Fitting a nanobody to a response regulator receiver protein

The chemical problem at this site was to cover a greasy patch of phenylalanine, leucine and proline while accommodating the acidic side chains around it. The target was a response regulator receiver protein from Cyanophyceae, and the binder was a nanobody. All structures and binding effects described here were computed, and none was measured in a laboratory.

Target sequence: MNRIAIVDDNEAWCFALALRLQQLGYVVSSFTQPQNFLPQMDRFDVVLVDFSMPTPVYQGDMDGPEVISRVRQQLETPPILILISSFFAPDSLDQATELFPEADAVLSKQTESTELLAQIQQLLMRRI

Starting nanobody: EVQLVESGGGLVQAGGSLRLSCVASGILDATGPLAWYRQPPGNERDWVATINDKARIYADSVKGRFTVSRDNAKNTLYLQMNSLEPEDTATYYCWDFNRRIWGQGTLVTVSS

The predicted pose of the binder on its target:
Amino acid sequence: MNRIAIVDDNEAWCFALALRLQQLGYVVSSFTQPQNFLPQMDRFDVVLVDFSMPTPVYQGDMDGPEVISRVRQQLETPPILILISSFFAPDSLDQATELFPEADAVLSKQTESTELLAQIQQLLMRRI
Amino acid sequence: EVQLVESGGGLVQAGGSLRLSCVASGILDATGPLAWYRQPPGNERDWVATINDKARIYADSVKGRFTVSRDNAKNTLYLQMNSLEPEDTATYYCWDFNRRIWGQGTLVTVSS
């Protein structure tokens, strides 16, 4: 389980996270538009999906929860699906999980970067 | 087909309170998440609060001052806003995650 997709429109954040995950030995692909990720969804073991604000004018009208729902609908054995958001505070993540039960986990970008990386690794190792 | 209509916005002095309503023209899924967002003048839309039948969460900037609630019999989402500050000035929108629809917004202006 070494192939990670990042679906997030923030290019700088994607690049920084991908670099750190690659240094840990993961194969990482970043997608700033969900429409480019979805045709390739079966190539990944883990998908990190930004909880981005939906807007009908920009980037195809999909948010993170919709991406997760489509992956679960189309794959019998879906990858690990993680919602990650700059909106949710770390102390609200248990409640966020109740709001979005199709996600395997909800993480916060407000978490310090070293701690966030450790949380991602723990989720990946528990699935093995 | 289903529309969301926000109301209850207006001009209020700092320290005051307002209650916003978002009424759906059709039946809302009680288990589906509904949210409040706000757009300050000249800025992007920011998340405020989300609720479903099991949980509710708030942005740090409103935690302890705002309360989200819903009345499923009336297909209505509420936002009780207390201790309002000038930085709360924004157009407030409701969002239905399942239907992917926005309301048209209600303007809240908080004067100092």

Numbering runs sequentially along each chain, without an antibody numbering scheme. Every substitution was made in the binder, on the best design so far, initially the starting nanobody.

The first variant changed isoleucine 51 to arginine and arginine 100 to tyrosine. Ile51 had grazed target Leu99, while Arg100, in CDR3, formed salt bridges with target Asp63 and Glu66. The variant was predicted to bind less tightly than the starting design. No reliable pose emerged, perhaps because tyrosine cannot supply the charge those acids pair with.

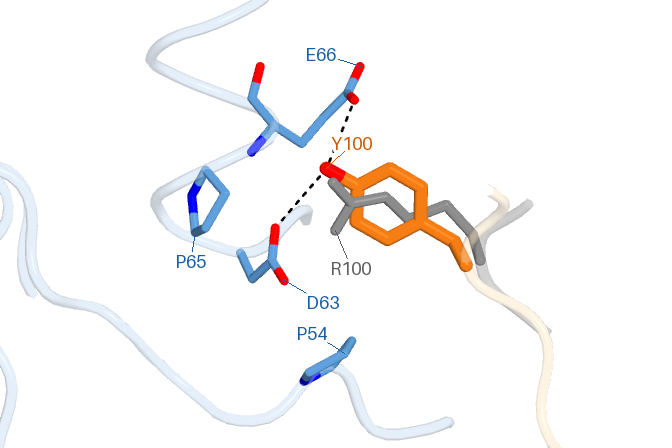
Arginine 100 to tyrosine near target Asp63 and Glu66, with the old side chain gray, the new one orange and target residues blue. These views use one predicted model apiece and draw its polar contacts as dashes; a bond that most other predictions lack is treated as absent in the text.

Next came asparagine 52 to aspartate and lysine 54 to histidine, in CDR2. Asn52 had hydrogen-bonded to the backbone of target Glu98 and rested on Leu99; Lys54 brushed Glu98. The modelled complex appeared less stable. Its pose was uncertain, but aspartate lacks the amide donor and may be unwelcome beside glutamate.

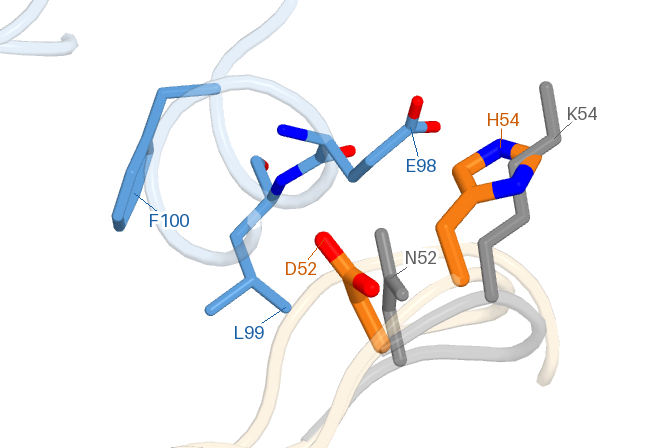
Asparagine 52 to aspartate and lysine 54 to histidine, overlaid on the earlier pose near target Glu98 and Leu99.

Asparagine 52 to glycine and arginine 100 to lysine altered the residues holding target Glu98 and the Asp63/Glu66 pair. In simulations, this variant was predicted to bind less favorably, with no dependable pose. Lysine kept the charge, but its shorter reach or the missing amide could have mattered.

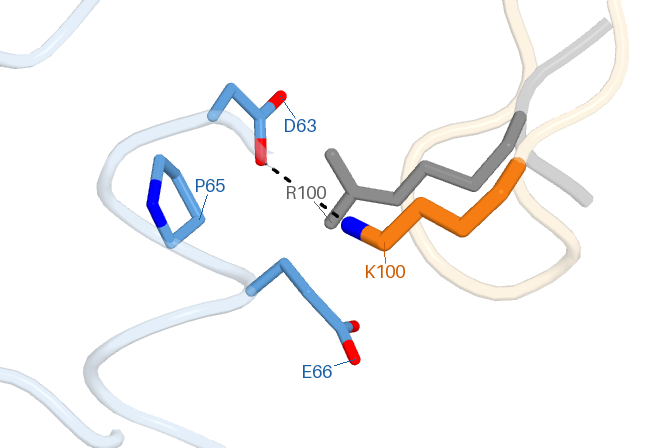
Arginine 100 to lysine near target Asp63 and Glu66.

Alanine 55 to proline was paired with arginine 56 to glycine. Ala55 had lain against target Gln95 and Leu99, and Arg56 skimmed Gln95. Predicted binding was weaker, and the binder could not be placed confidently. Either residue might have reshaped CDR2.

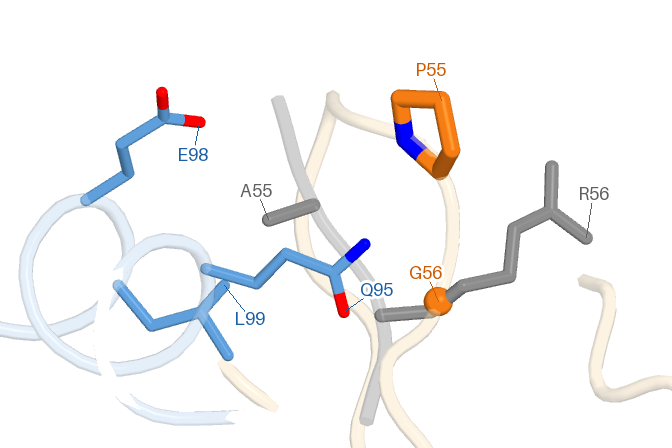
Alanine 55 to proline and arginine 56 to glycine near target Gln95, Glu98 and Leu99.

Another variant changed phenylalanine 97 to lysine and arginine 100 to asparagine. Phe97 had nestled against target Phe51 and Phe100, and Arg100 held the acid pair. The computed complex looked less stable and had no trustworthy pose. Removing both aromatic packing and salt bridges was a plausible cause.

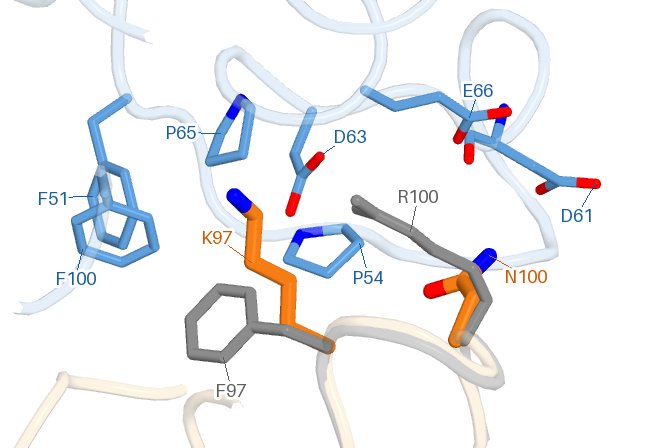
Phenylalanine 97 to lysine and arginine 100 to asparagine, overlaid on the earlier pose near target Phe51, Phe100, Asp63 and Glu66.

Phenylalanine 97 to tyrosine came with arginine 99 to asparagine. Phe97 had touched target Phe51 and Phe100, while Arg99 had no lasting partner. Simulated binding was far more favorable, making this the best design so far. Tyr97 kept the same partners and Asn99 found none. Binder Ala55 gained contact with target Glu98, and Arg100 stopped packing against Glu66. These small shifts did not explain so large a gain.

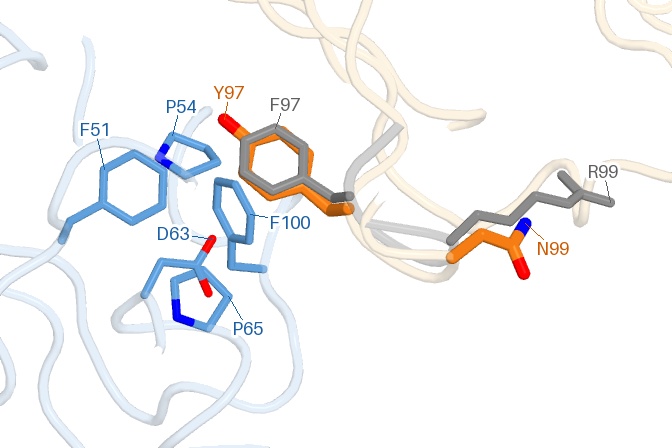
Phenylalanine 97 to tyrosine and arginine 99 to asparagine near target Phe51, Asp63 and Phe100.

The next variant combined asparagine 52 to isoleucine, arginine 56 to aspartate, tyrosine 58 to lysine and tryptophan 95 to isoleucine. Asn52 had bonded to target Glu98, the backbone of Arg56 to Gln95, and Trp95 lay on Pro54; Tyr58 had no steady partner. The variant was predicted to bind far less tightly. Without a credible pose, the lost amide and indole were only suspects.

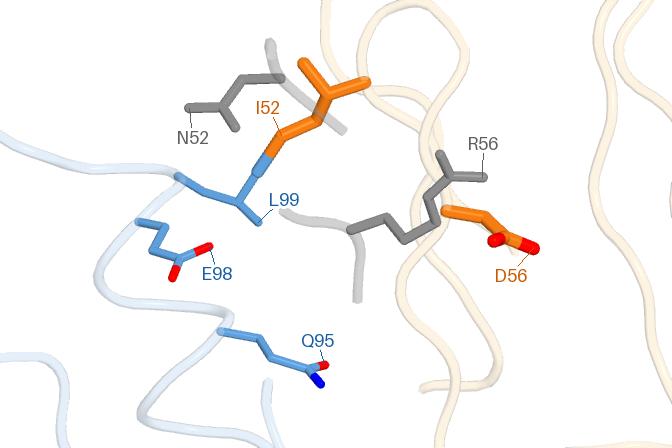
Asparagine 52 to isoleucine and arginine 56 to aspartate near target Gln95, Glu98 and Leu99.

Isoleucine 51 to lysine and tyrosine 97 to isoleucine replaced a glancing contact with target Leu99 and a ring against Phe51 and Phe100. The modelled complex appeared much less stable, with its pose unresolved. A branched side chain may substitute poorly for a flat ring here.

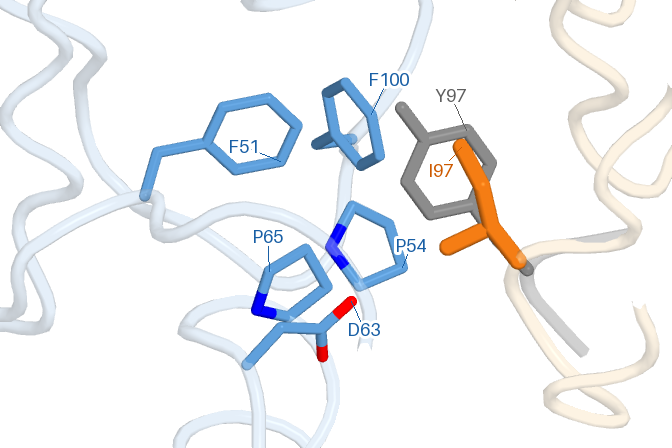
Tyrosine 97 to isoleucine, overlaid on the earlier pose near target Phe51 and Phe100.

Isoleucine 51 to phenylalanine was tried with isoleucine 57 to phenylalanine. Ile51 had grazed target Leu99, whereas Ile57 sat among Phe88, Gln95, Ala96 and Leu99. In simulations, predicted binding was far less favorable. No convincing pose was found, and the rings may have been too bulky.

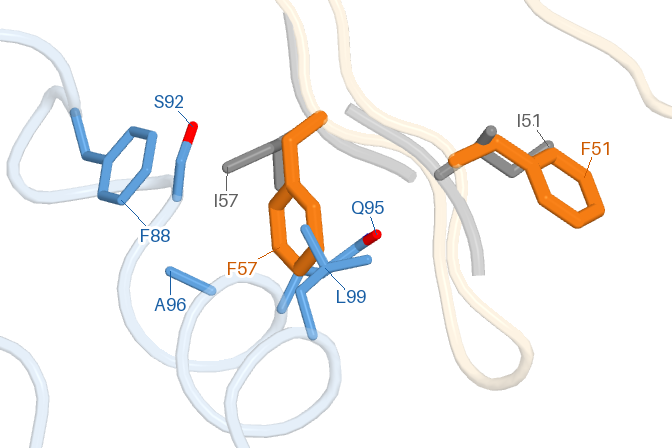
Isoleucines 51 and 57 to phenylalanine, overlaid on the earlier pose near target Phe88, Ala96 and Leu99.

Threonine 50 to methionine accompanied arginine 56 to phenylalanine. Thr50 had touched only target Leu99, and the Arg56 backbone bonded to Gln95. This variant was predicted to bind more tightly and was carried forward. Met50 reached target Phe51, Phe88, Leu99 and Phe100, while Phe56 merely brushed Gln95. Binder Pro33 also met target Leu99, and Trp95 met Thr55 and Pro56. The long, flexible methionine probably filled hydrophobic space, though it was not tested alone.

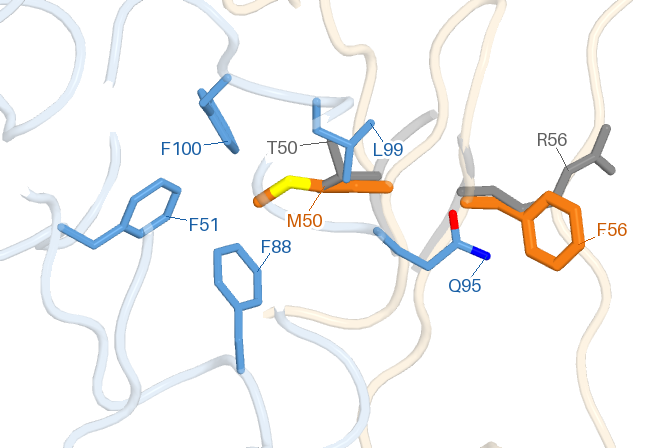
Threonine 50 to methionine and arginine 56 to phenylalanine near target Phe51, Phe88, Gln95, Leu99 and Phe100.

Then came alanine 30 to proline, phenylalanine 56 to glutamine, tyrosine 58 to leucine and asparagine 98 to threonine. Only Phe56 had a steady contact, a light one with target Gln95. The computed complex appeared more stable and became the best design so far. Gln56 still skimmed Gln95, and the others stayed without partners. Binder Lys54 and Ile57 gained contact with target Glu98 and Ser92, respectively, while Ala55 left Leu99 and Arg100 lost a backbone bond to Val57. Any benefit was probably indirect.

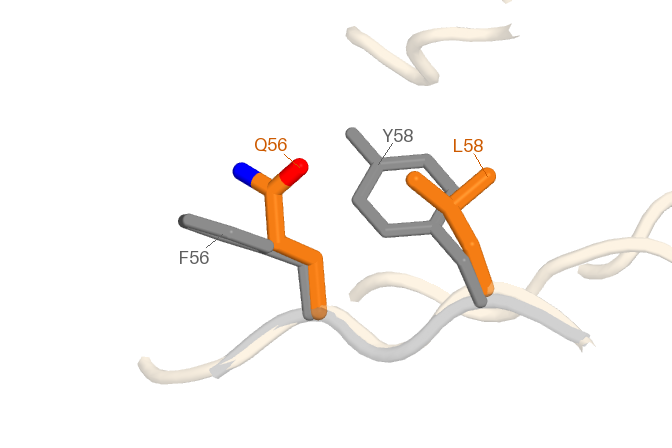
Phenylalanine 56 to glutamine and tyrosine 58 to leucine, with no target residue close enough to draw.

Methionine 50 to threonine, glutamine 56 to threonine, tyrosine 97 to phenylalanine and threonine 98 to asparagine followed. Met50 had occupied the hydrophobic patch, Gln56 grazed target Gln95, Tyr97 touched Phe51, Pro54 and Phe100, and Thr98 had no regular partner. Simulated binding was much less favorable. Thr50 reached only target Leu99, Phe97 traded Pro54 for Pro65, and binder Pro33 left Leu99. Thinner packing likely contributed.

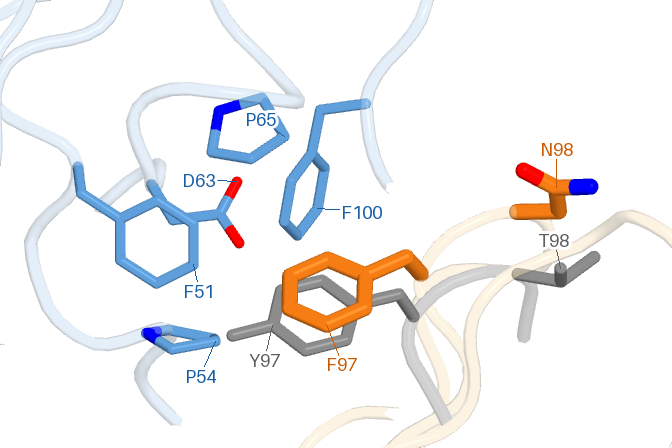
Tyrosine 97 to phenylalanine and threonine 98 to asparagine near target Phe51, Pro54, Pro65 and Phe100.

Another variant changed methionine 50 to phenylalanine, asparagine 52 to glutamine, lysine 54 to proline and arginine 100 to lysine. Met50 had filled the patch, Asn52 and Lys54 met target Glu98, and Arg100 held the acid pair and the Thr55 backbone. Predicted binding was far weaker, with no reliable pose. Even similar side chains may have had the wrong geometry, but no single cause could be separated.

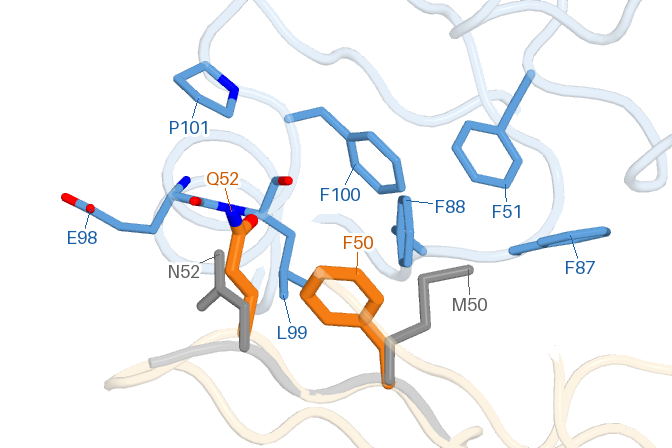
Methionine 50 to phenylalanine and asparagine 52 to glutamine, overlaid on the earlier pose near target Phe51, Phe88, Glu98 and Leu99.

Alanine 55 to serine was combined with tyrosine 97 to phenylalanine. Ala55 had touched target Gln95 and Glu98, and Tyr97 touched Phe51, Pro54 and Phe100. The modelled complex appeared less stable. Ser55 added a hydrogen bond to Glu98 and Phe97 added Pro65, but binder Tyr37, Lys54 and Lys63 lost their links to target Phe87, Glu98 and Asp91, respectively. The new contacts apparently did not compensate.

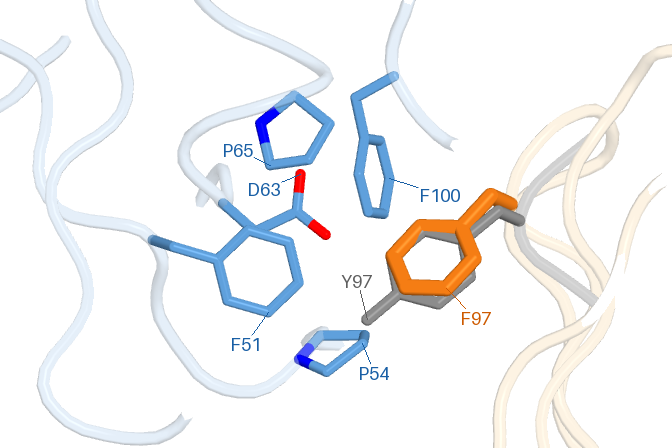
Tyrosine 97 to phenylalanine near target Phe51, Pro54, Pro65 and Phe100.

Proline 33 to arginine came with tyrosine 97 to arginine. Pro33, in CDR1, had rested on target Leu99 and Phe100, and Tyr97 on Phe51, Pro54 and Phe100. In simulations, this variant was predicted to bind far less favorably. Arg33 formed a salt bridge with target Glu102 and a hydrogen bond to the Leu99 backbone, and Arg97 paired with Asp63 and Glu66. However, the ring packing vanished and binder Met50 left Leu99, suggesting that salt bridges could not replace hydrophobic contact.

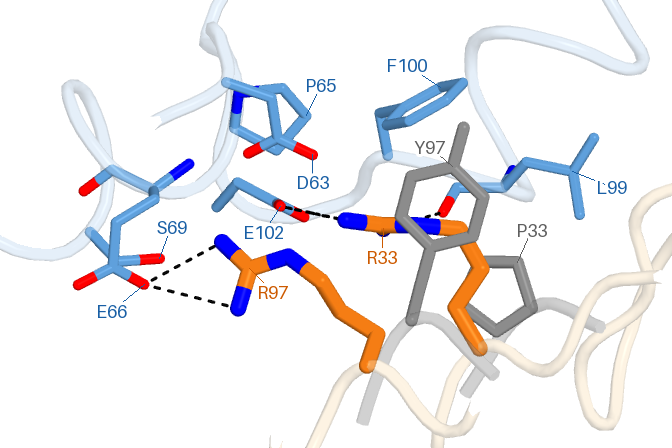
Tyrosine 97 to arginine and proline 33 to arginine near target Asp63, Glu66, Phe100 and Glu102.

Proline 33 to alanine and arginine 100 to valine altered the contacts with target Leu99 and Phe100 and with the acid pair. Binding was predicted to be much weaker. Ala33 only grazed its partners and Val100 held nothing steadily, so both side chains were probably too short, and valine also lacked the charge.

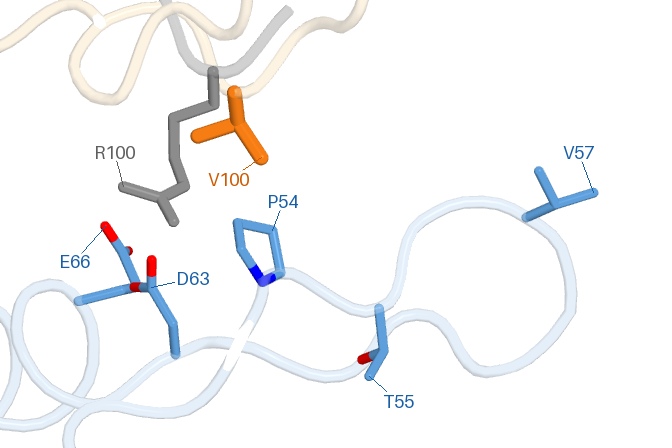
Arginine 100 to valine near target Thr55, Asp63 and Glu66.

Isoleucine 51 to leucine and arginine 100 to leucine replaced a light touch on target Leu99 and the bonds to Thr55, Asp63 and Glu66. The computed complex looked far less stable and had no dependable pose. Leaving the acids unpaired seemed the likelier cause.

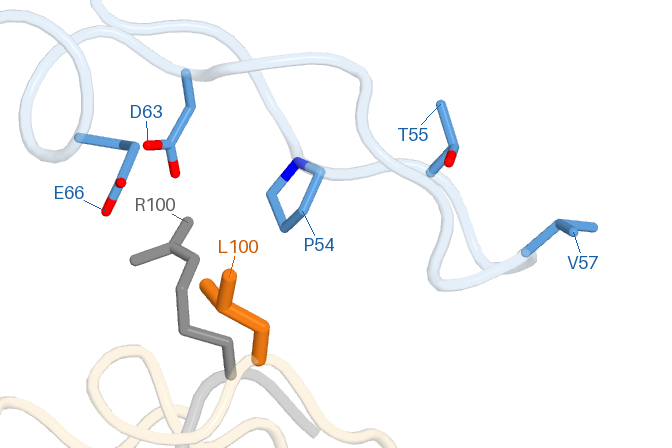
Arginine 100 to leucine near target Thr55, Asp63 and Glu66.

Methionine 50 to threonine and tyrosine 97 to phenylalanine restored the starting residues at positions facing target Phe51 and Phe100. Simulated binding was less favorable. Thr50 kept only target Leu99, and Phe97 lost Pro54. This supported the value of methionine and tyrosine as a pair, without apportioning credit.

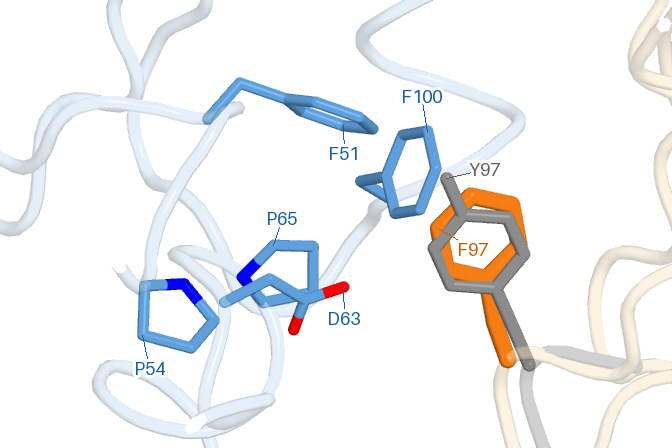
Tyrosine 97 to phenylalanine near target Phe51, Pro54 and Phe100.

Lysine 54 to aspartate, alanine 55 to asparagine, asparagine 99 to arginine and arginine 100 to phenylalanine were made together. Lys54 and Ala55 had met target Glu98, Asn99 brushed Val57, and Arg100 held the acid pair. The variant was predicted to bind far less tightly, and its pose was uncertain. Lost salt bridges and an aspartate near Glu98 could both have hurt.

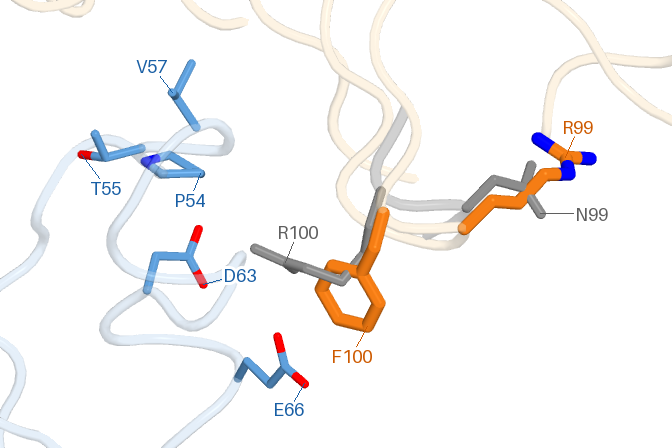
Arginine 100 to phenylalanine and asparagine 99 to arginine near target Val57, Asp63 and Glu66.

The best design overall carried Pro30, Met50, Gln56, Leu58, Tyr97, Thr98 and Asn99. It was predicted to bind far better than the start, with a confidently modelled interface.

Final nanobody: EVQLVESGGGLVQAGGSLRLSCVASGILDPTGPLAWYRQPPGNERDWVAMINDKAQILADSVKGRFTVSRDNAKNTLYLQMNSLEPEDTATYYCWDYTNRIWGQGTLVTVSS

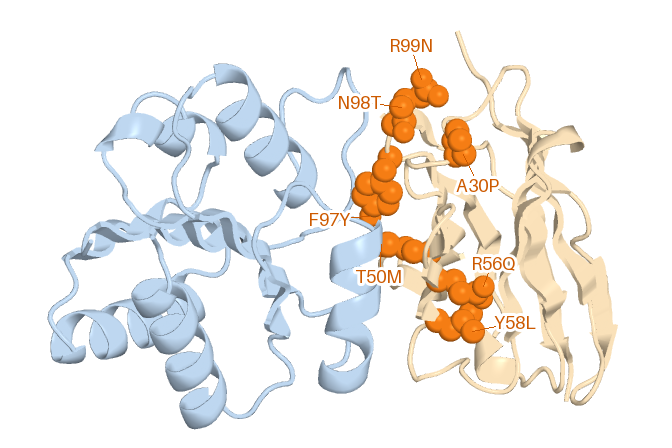
The final complex, with the target pale blue, the binder pale orange and side chains that differ from the start as orange spheres.

The predictions favored thorough hydrophobic coverage of target Phe51, Phe88, Leu99 and Phe100, using a flexible methionine at binder position 50, tyrosine at 97, proline at 33 and isoleucine at 57. Binder Tyr37, Arg45, Trp47, Trp95 and Trp102 extended that coverage over target Met53, Pro54, Pro56 and Phe87, though only Trp95 was ever varied.

At the rim, they favored binder Arg100 against target Asp63 and Glu66, and the short amide of Asn52 against the Glu98 backbone. Every variant replacing either fared worse, although always with other substitutions present. The models argued against putting charge at binder position 97, shrinking Met50, adding acids near target Glu98, or trading away packing for extra polar bonds.